The target was a DUF1851 domain-containing protein.

Target sequence: MLTTINENWKWKGVNAIKIIDQNDFGNIIFQNIDNSIWRICPEELECIKIAINLEDFNSLKLDNDFIIDWNFEHLVNKCKEEIGNLELNEKYYLIIPAILGGKYETSNISKINFEELISISADLAFQVNNLANGQRIIFKTLNK

Starting minibinder sequence: NLPDPNSPEAKEMFRQALRIPIEIATPGDSEDTPYGTLGKSAEEKRVRKLRRTGAVGATAEDRALLRRYEQ

Computed backbone of the complex, before any changes:
């Protein structure tokens, strides 16, 4: 996973050295080479610094707002019931990413390989990084 | 045109990039083409965060924000 993060997110200037945590929606918390702590959020097409070091992050993770946002407990339980359990190396994902207007509903959620989720979301993030807010985006096939 | 997907050139392109091609929608594009609207603002991002958490612990300001973004 570290190689997948670094290959796909290097354009953000990251150099991940340690995975700290992950959730059932393929969000990753990682330590960067400069000791800063970062979060990948695939459905937001996002890789951002959330803490200046591990000590700062250990304080952040006690925050109730962070805990609620990280666990996704209600949605995960609903996904298990309506979509099925995760197999090894599987994650739930939004078919249409949340940043593109996709909703956190089981009708817009499926299962995918974890590394594939990180690779695809990082590629989409790179492609939209310089686009304006409100831009409409079409997913095209390779035959076009 | 892209090369044949089974050709050495296509395999090399996929190996290097692992990309899903996207385009900016123009007026008149087919509605059956999958697409979305890019919501990059901090305000839109906060609305999505509130929705994915079921607004647990939402302040009065958060609930007012959600009302503005209904739809």
């Amino acid at each position: 996973m570290l190689t997948t993060i670094n290959e796909n997110w290097k354009w953000k200037g990251v150099n991940a050295i340690k995975i700290i945590d992950q959730n059932d929606f393929g969000n990753i918390i990682f330590q960067n080479i400069d000791n800063s702590i970062w979060r990948i959020c695939p459905e937001e097409l996002e890789c951002i610094k959330i803490a200046i070091n591990l000590e700062d992050f250990n304080s952040l993770k006690l925050d109730n707002d962070f805990i609620i946002d990280w666990n996704f407990e209600h949605l995960v339980n609903k996904c298990k019931e309506e979509i099925g359990n995760l197999e090894l190396n599987e994650k739930y994902y939004l078919i249409i990413p949340a940043i593109l207007g996709g909703k956190y509903e089981t009708s817009n959620i499926s299962k995918i390989n974890f590394e594939e989720l990180i690779s695809i979301s990082a590629d989409l993030a790179f492609q939209v990084n310089n686009l304006a807010n409100g831009q409409r985006i079409i997913f095209k096939t390779l035959n076009k | 045109n892209l090369p044949d997907p089974n050709s050495p050139e296509a395999k090399e392109m996929f190996r290097q990039a692992l990309r899903i091609p996207i385009e900016i929608a123009t007026p008149g594009d087919s509605e059956d083409t999958p697409y979305g609207t890019l919501g990059k603002s901090a305000e839109e991002k906060r609305v999505r965060k509130l929705r994915r958490t079921g607004a647990v612990g939402a302040t009065a300001e958060d609930r007012a924000l959600l009302r503005r973004y209904e739809q």

All structures and binding outcomes here were computed predictions about the interface, and none was measured in an experiment.

Predicted affinity after L2→V + S41→L was about unchanged. Both changes lay in binder loops. L2 had no stable partner, while V2 grazed target I96, and L41 rested against target N133, which serine had only brushed. Elsewhere, binder R46 gained a salt bridge to target D65, but binder E44 lost its hydrogen bond to target N133. The gains and the loss may have offset each other, and the starting design remained the current lead.

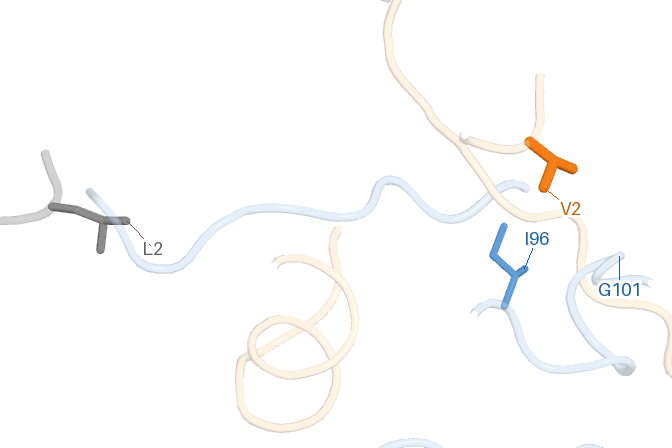
L2→V near target I96 and G101, with the old binder overlaid on the new pose, the old side chain gray, the new one orange and target residues blue. Only one of the repeated predictions is pictured each time, with dashes for its possible hydrogen bonds; the description keeps to bonds found in a majority of the models.

In comparison to the current lead, the design carrying I20→F + P21→V + K49→R showed essentially no change in predicted affinity. In the binder's first strand, F20 reached target F139 and T141, where isoleucine had made no lasting contact. V21 kept proline's contact with target L142 and added a backbone hydrogen bond to target K140. In the second helix, R49 retained lysine's salt bridge to target D65 and added one to D69. The richer contacts did not explain the flat result, and the changes were dropped.

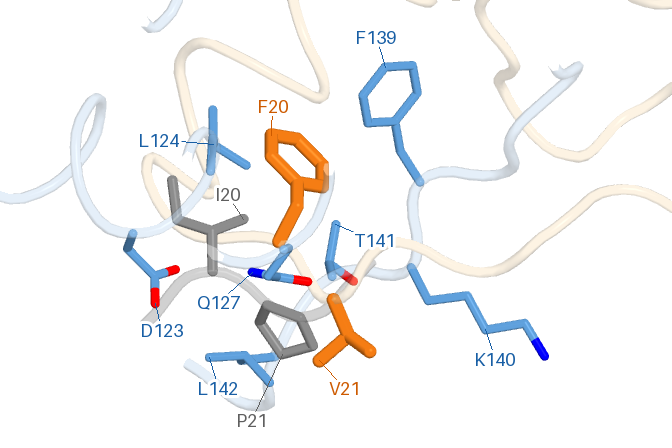
I20→F + P21→V beside target Q127, F139, K140, T141 and L142.

In the model, P5→V appeared to leave the binder no better or worse at binding. The loop proline had no steady partner, whereas valine settled against target I96, G101 and F139, a largely nonpolar patch. Hydrogen bonds from binder T37 to target L100 and from binder E44 to target N133 disappeared, perhaps cancelling the benefit. The current lead stood.

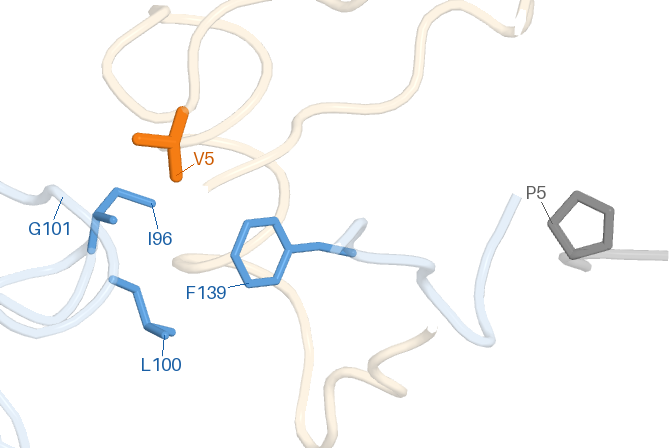
P5→V near target I96, L100, G101 and F139, with the old binder overlaid on the new pose.

Carrying L18→S + G36→A + E44→D, the binder was predicted to bind better than the current lead. In its second strand, A36 kept glycine's backbone hydrogen bond to target I137 and added contact with target L100, plausibly by filling a small nonpolar space with its methyl group. Loop residue 18 traded a faint contact with target D123 for one with I120. In the second helix, the shorter D44 only grazed target N133, giving up glutamate's hydrogen bond. No single change could be credited, and all three were carried forward.

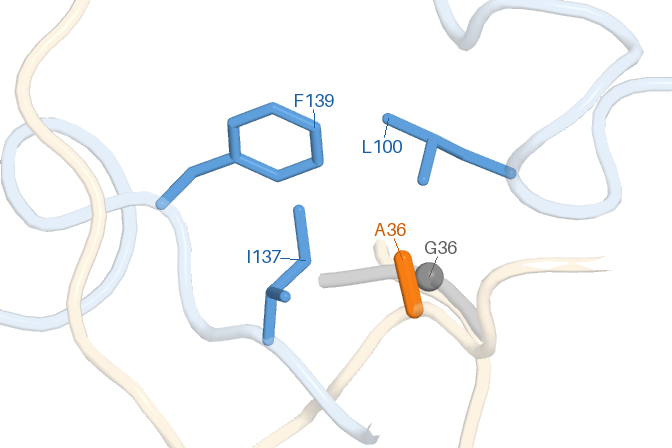
G36→A with target L100, I137 and F139.

With R48→W + R52→K + T53→N installed, the design was expected to be an inferior binder. All three sat in the second helix, facing an acidic stretch of the target. W48 kept arginine's contacts with target A98 and I99 and reached Y104, but could not form its salt bridge to target E44. K52 picked up a bridge to that glutamate while losing the hydrogen bond to target Y104, and N53 touched target I68 but no longer D69. Removing positive charge here was a plausible cost, though no change was isolated. The set was discarded.

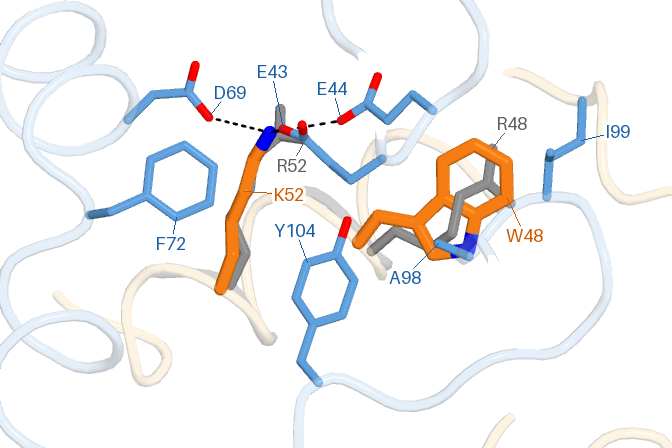
R48→W + R52→K among target E43, E44, D69, F72, A98, I99 and Y104.

The P34→V design, modelled with the target, was seemingly a weaker binder and was not kept. This loop position just before the second strand made little contact either way: proline skimmed target I138, and valine skimmed I137. Farther off, binder P21 lost its backbone hydrogen bond to target K140, suggesting an indirect effect on how the first strand was seated.

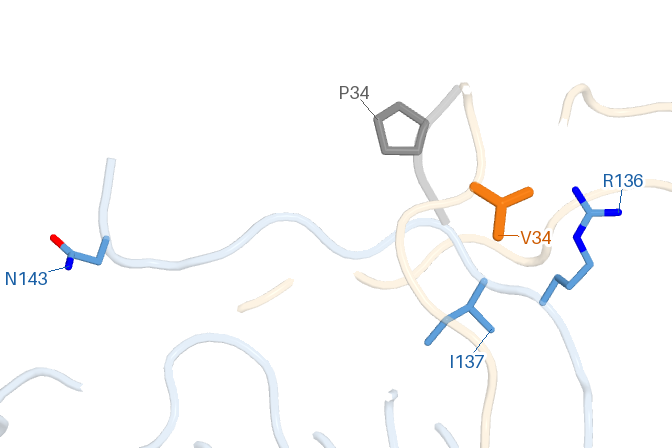
P34→V near target R136, I137 and N143.

Computed affinity after Y35→L was reduced. In the binder's second strand, tyrosine had both lain against target R136 and hydrogen-bonded to it. Leucine contacted target I138 instead. An aromatic ring bearing a hydroxyl probably suited the flat, polar end of arginine better than an aliphatic side chain did, and Y35 stayed.

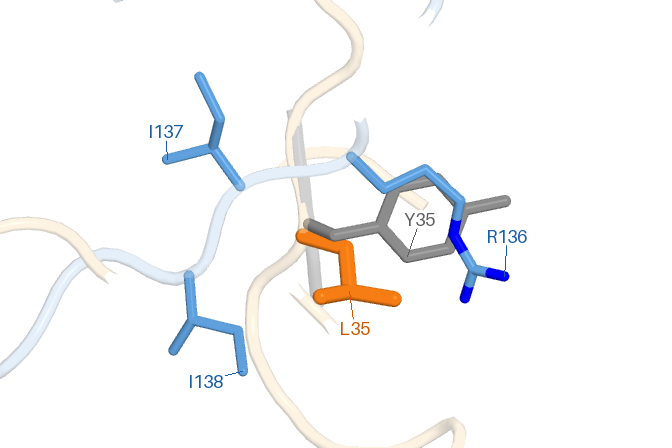
Y35→L beside target R136, I137 and I138.

Compared with the current lead, the binder carrying E9→Y showed no real change in predicted affinity. Glutamate in the first helix had only just reached target L142, and tyrosine found no consistent partner. A large side chain apparently offered little so far from the target surface, and it was not adopted.

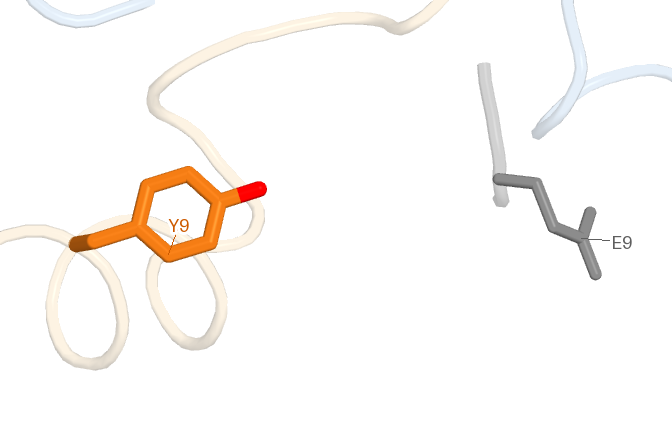
E9→Y, with the old binder overlaid on the new pose and no target residue close enough to draw.

In the model, P21→I appeared to leave the binder better at binding the target. This first-strand position kept its backbone hydrogen bond and contact with target K140, while its other contact moved from target T141 to L142. Binder N6 also gained hydrogen bonds to the backbone of target G101 and K103, although some contacts elsewhere were lost. Isoleucine favors strand geometry, which may have helped. Valine does too, however, and had brought no gain alongside other changes in an earlier background. The I21 design became the current lead.

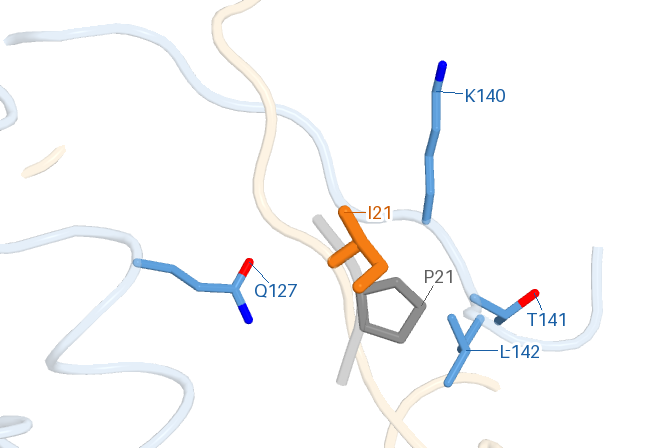
P21→I with target Q127, K140, T141 and L142.

Carrying L2→F + K11→R + P34→S, the binder was predicted to bind much like the current lead. Loop residue 2 moved from target R136 to F139. In the first helix, R11 preserved lysine's contacts with target I96, S107 and N108 and added I95. S34 lost proline's backbone hydrogen bond to target F139. Either serine was tolerated better than valine at position 34, or the other changes masked its cost. None was retained.

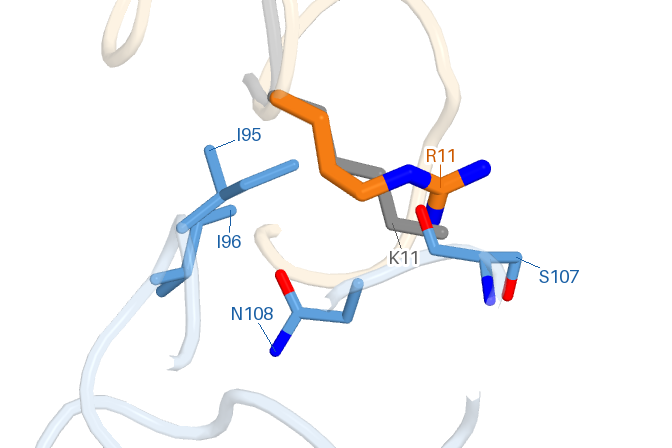
K11→R beside target I95, I96, S107 and N108.

With P5→V + T33→N installed, the design was expected to be a superior binder, and it became the current lead. Both changes lay in loops. Where proline had met only target G101, V5 also reached the hydrophobic I96 and F139. N33 kept threonine's contact with target I138, added K140, and hydrogen-bonded to the backbone of F139. Since P5→V alone had been neutral, N33 was a tempting explanation, but that comparison used a different lead, so the gain could be assigned only to the pair.

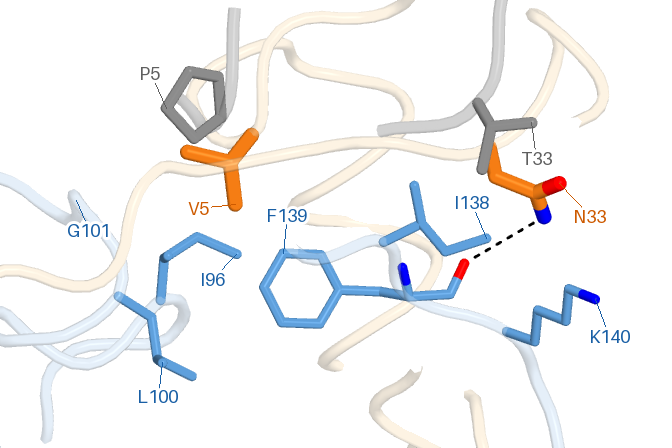
P5→V + T33→N with target I96, G101, I138, F139 and K140.

The K11→Y + T53→M design, modelled in the complex, was seemingly a far weaker binder and was rejected. Y11 stayed on target I95 and I96 but left N108 for P97 and F139, while binder V5 lost its hold on target I96, G101 and F139. The bulky ring may have displaced valine from their shared patch. M53 added target D69 to threonine's contact with I68, and its part in the loss could not be separated.

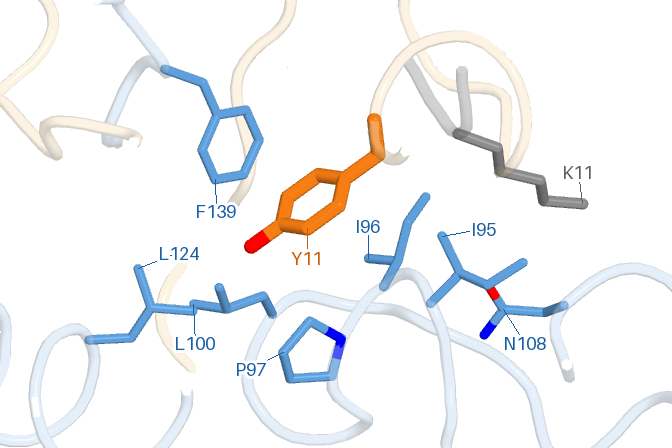
K11→Y among target I95, I96, P97, N108 and F139.

Predicted affinity after T37→N was about unchanged. Threonine in the second strand had rested on target G134, whereas asparagine made only glancing contacts with target I99, G134, Q135 and R136. That threonine contact seemed to contribute little, and the current lead stayed as it was.

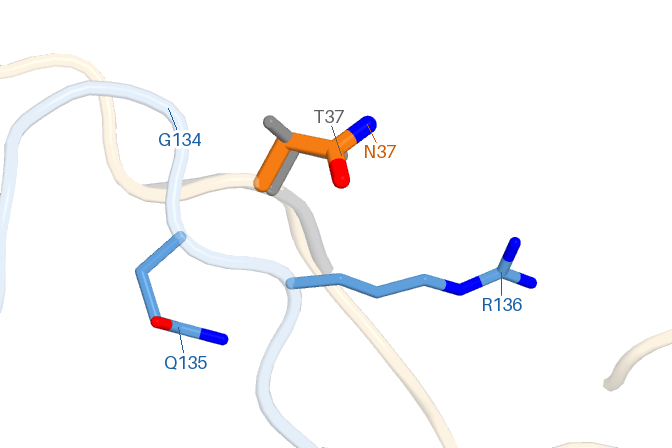
T37→N near target G134, Q135 and R136.

Relative to the current lead, the binder carrying K11→L + V56→E showed little change in computed affinity. Leucine met the same target residues as lysine, I95, I96 and N108, suggesting that position 11 worked through its hydrocarbon portion more than its charge. In the loop after the second helix, E56 lay against target I68 as valine had. Neither change was carried forward.

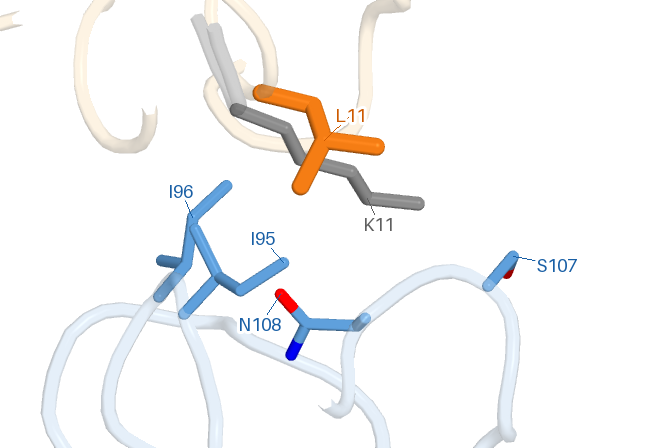
K11→L with target I95, I96, S107 and N108.

In the model, V5→I + K40→E + D44→E appeared to leave the binder worse at binding. Loop residue K40 had hydrogen-bonded to the backbone of target V128, N129 and L131, at the end of a helix. Glutamate cannot donate to those carbonyls and kept only the interactions with target N133. I5 retained target I96 and F139 but lost G101, and binder residue 44 merely brushed target N133 in either form. The charge reversal was the likeliest cause, though it was not tested alone. The current lead was retained.

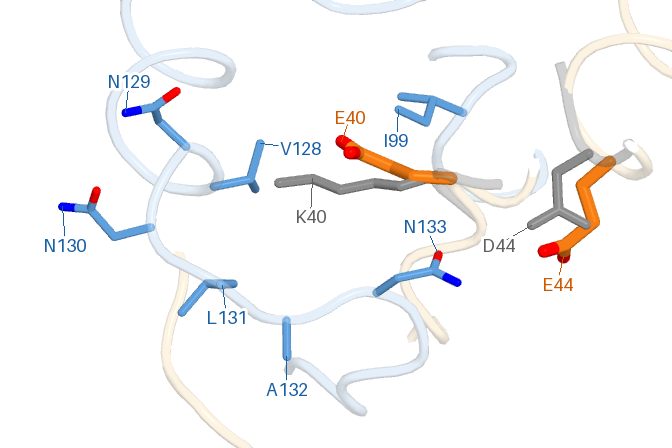
K40→E + D44→E near target V128, N129, L131 and N133.

Carrying V5→Y + I24→Q + T37→N, the binder was predicted to bind far worse than the current lead. Y5 touched target G101 but lost valine's contacts with I96 and F139. In the first strand, Q24 still met target L131 and Q135, but placed a polar amide against the leucine. N37 again loosened the contact with target G134, and binder N33 lost its hydrogen bond to target F139. Because T37→N alone had been neutral, suspicion fell on positions 5 and 24. These changes were discarded.

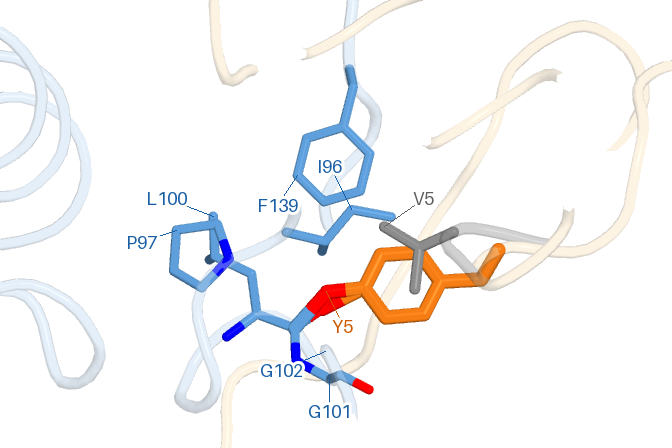
V5→Y near target I96, P97, G101 and F139.

The best design overall carried P5→V + L18→S + P21→I + T33→N + G36→A + E44→D. It was predicted to bind far better than the starting design, with a confidently modelled interface.

Final sequence: NLPDVNSPEAKEMFRQASRIIIEIATPGDSEDNPYATLGKSAEDKRVRKLRRTGAVGATAEDRALLRRYEQ

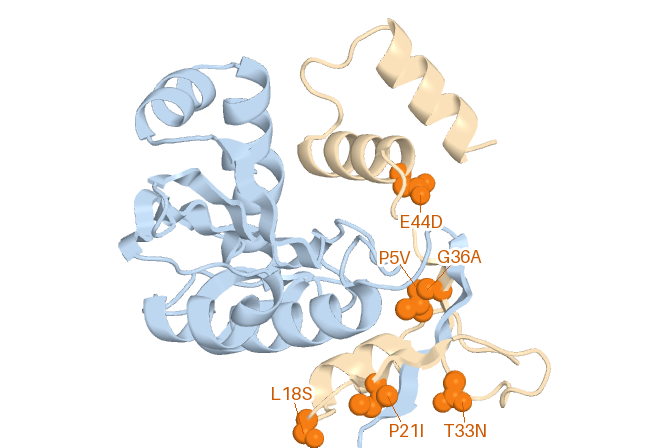
The whole final complex, with the target pale blue, the binder pale orange and side chains that differ from the start as orange spheres.

The predictions favored a binder that paired its backbone with the target segment from G134 to L142, using binder positions 19, 21, 23, 25, 34, 36 and 38. Hydrophobic side chains at binder I20, I22, I24 and L38 covered target L124, V128, L131 and their neighbors. Single changes supported isoleucine over proline at binder position 21, proline over valine at 34, and tyrosine over leucine at 35. A small alanine at 36 and a hydrogen-bonding asparagine at 33 were favored as parts of combinations.

Around that core, the predictions favored a compact valine at binder position 5 and a side chain with an aliphatic stretch at 11, both near target I96. They also favored lysine at 40 facing the target's backbone carbonyls, and a basic second helix, with binder K45, R46, R48, K49 and R52 meeting target E43, E44, E46, D65 and D69. The changes to avoid, with the caution that each was seen only in combination, were tyrosine at binder position 5 or 11, glutamine at 24, glutamate at 40, and replacement of R48, R52 or T53.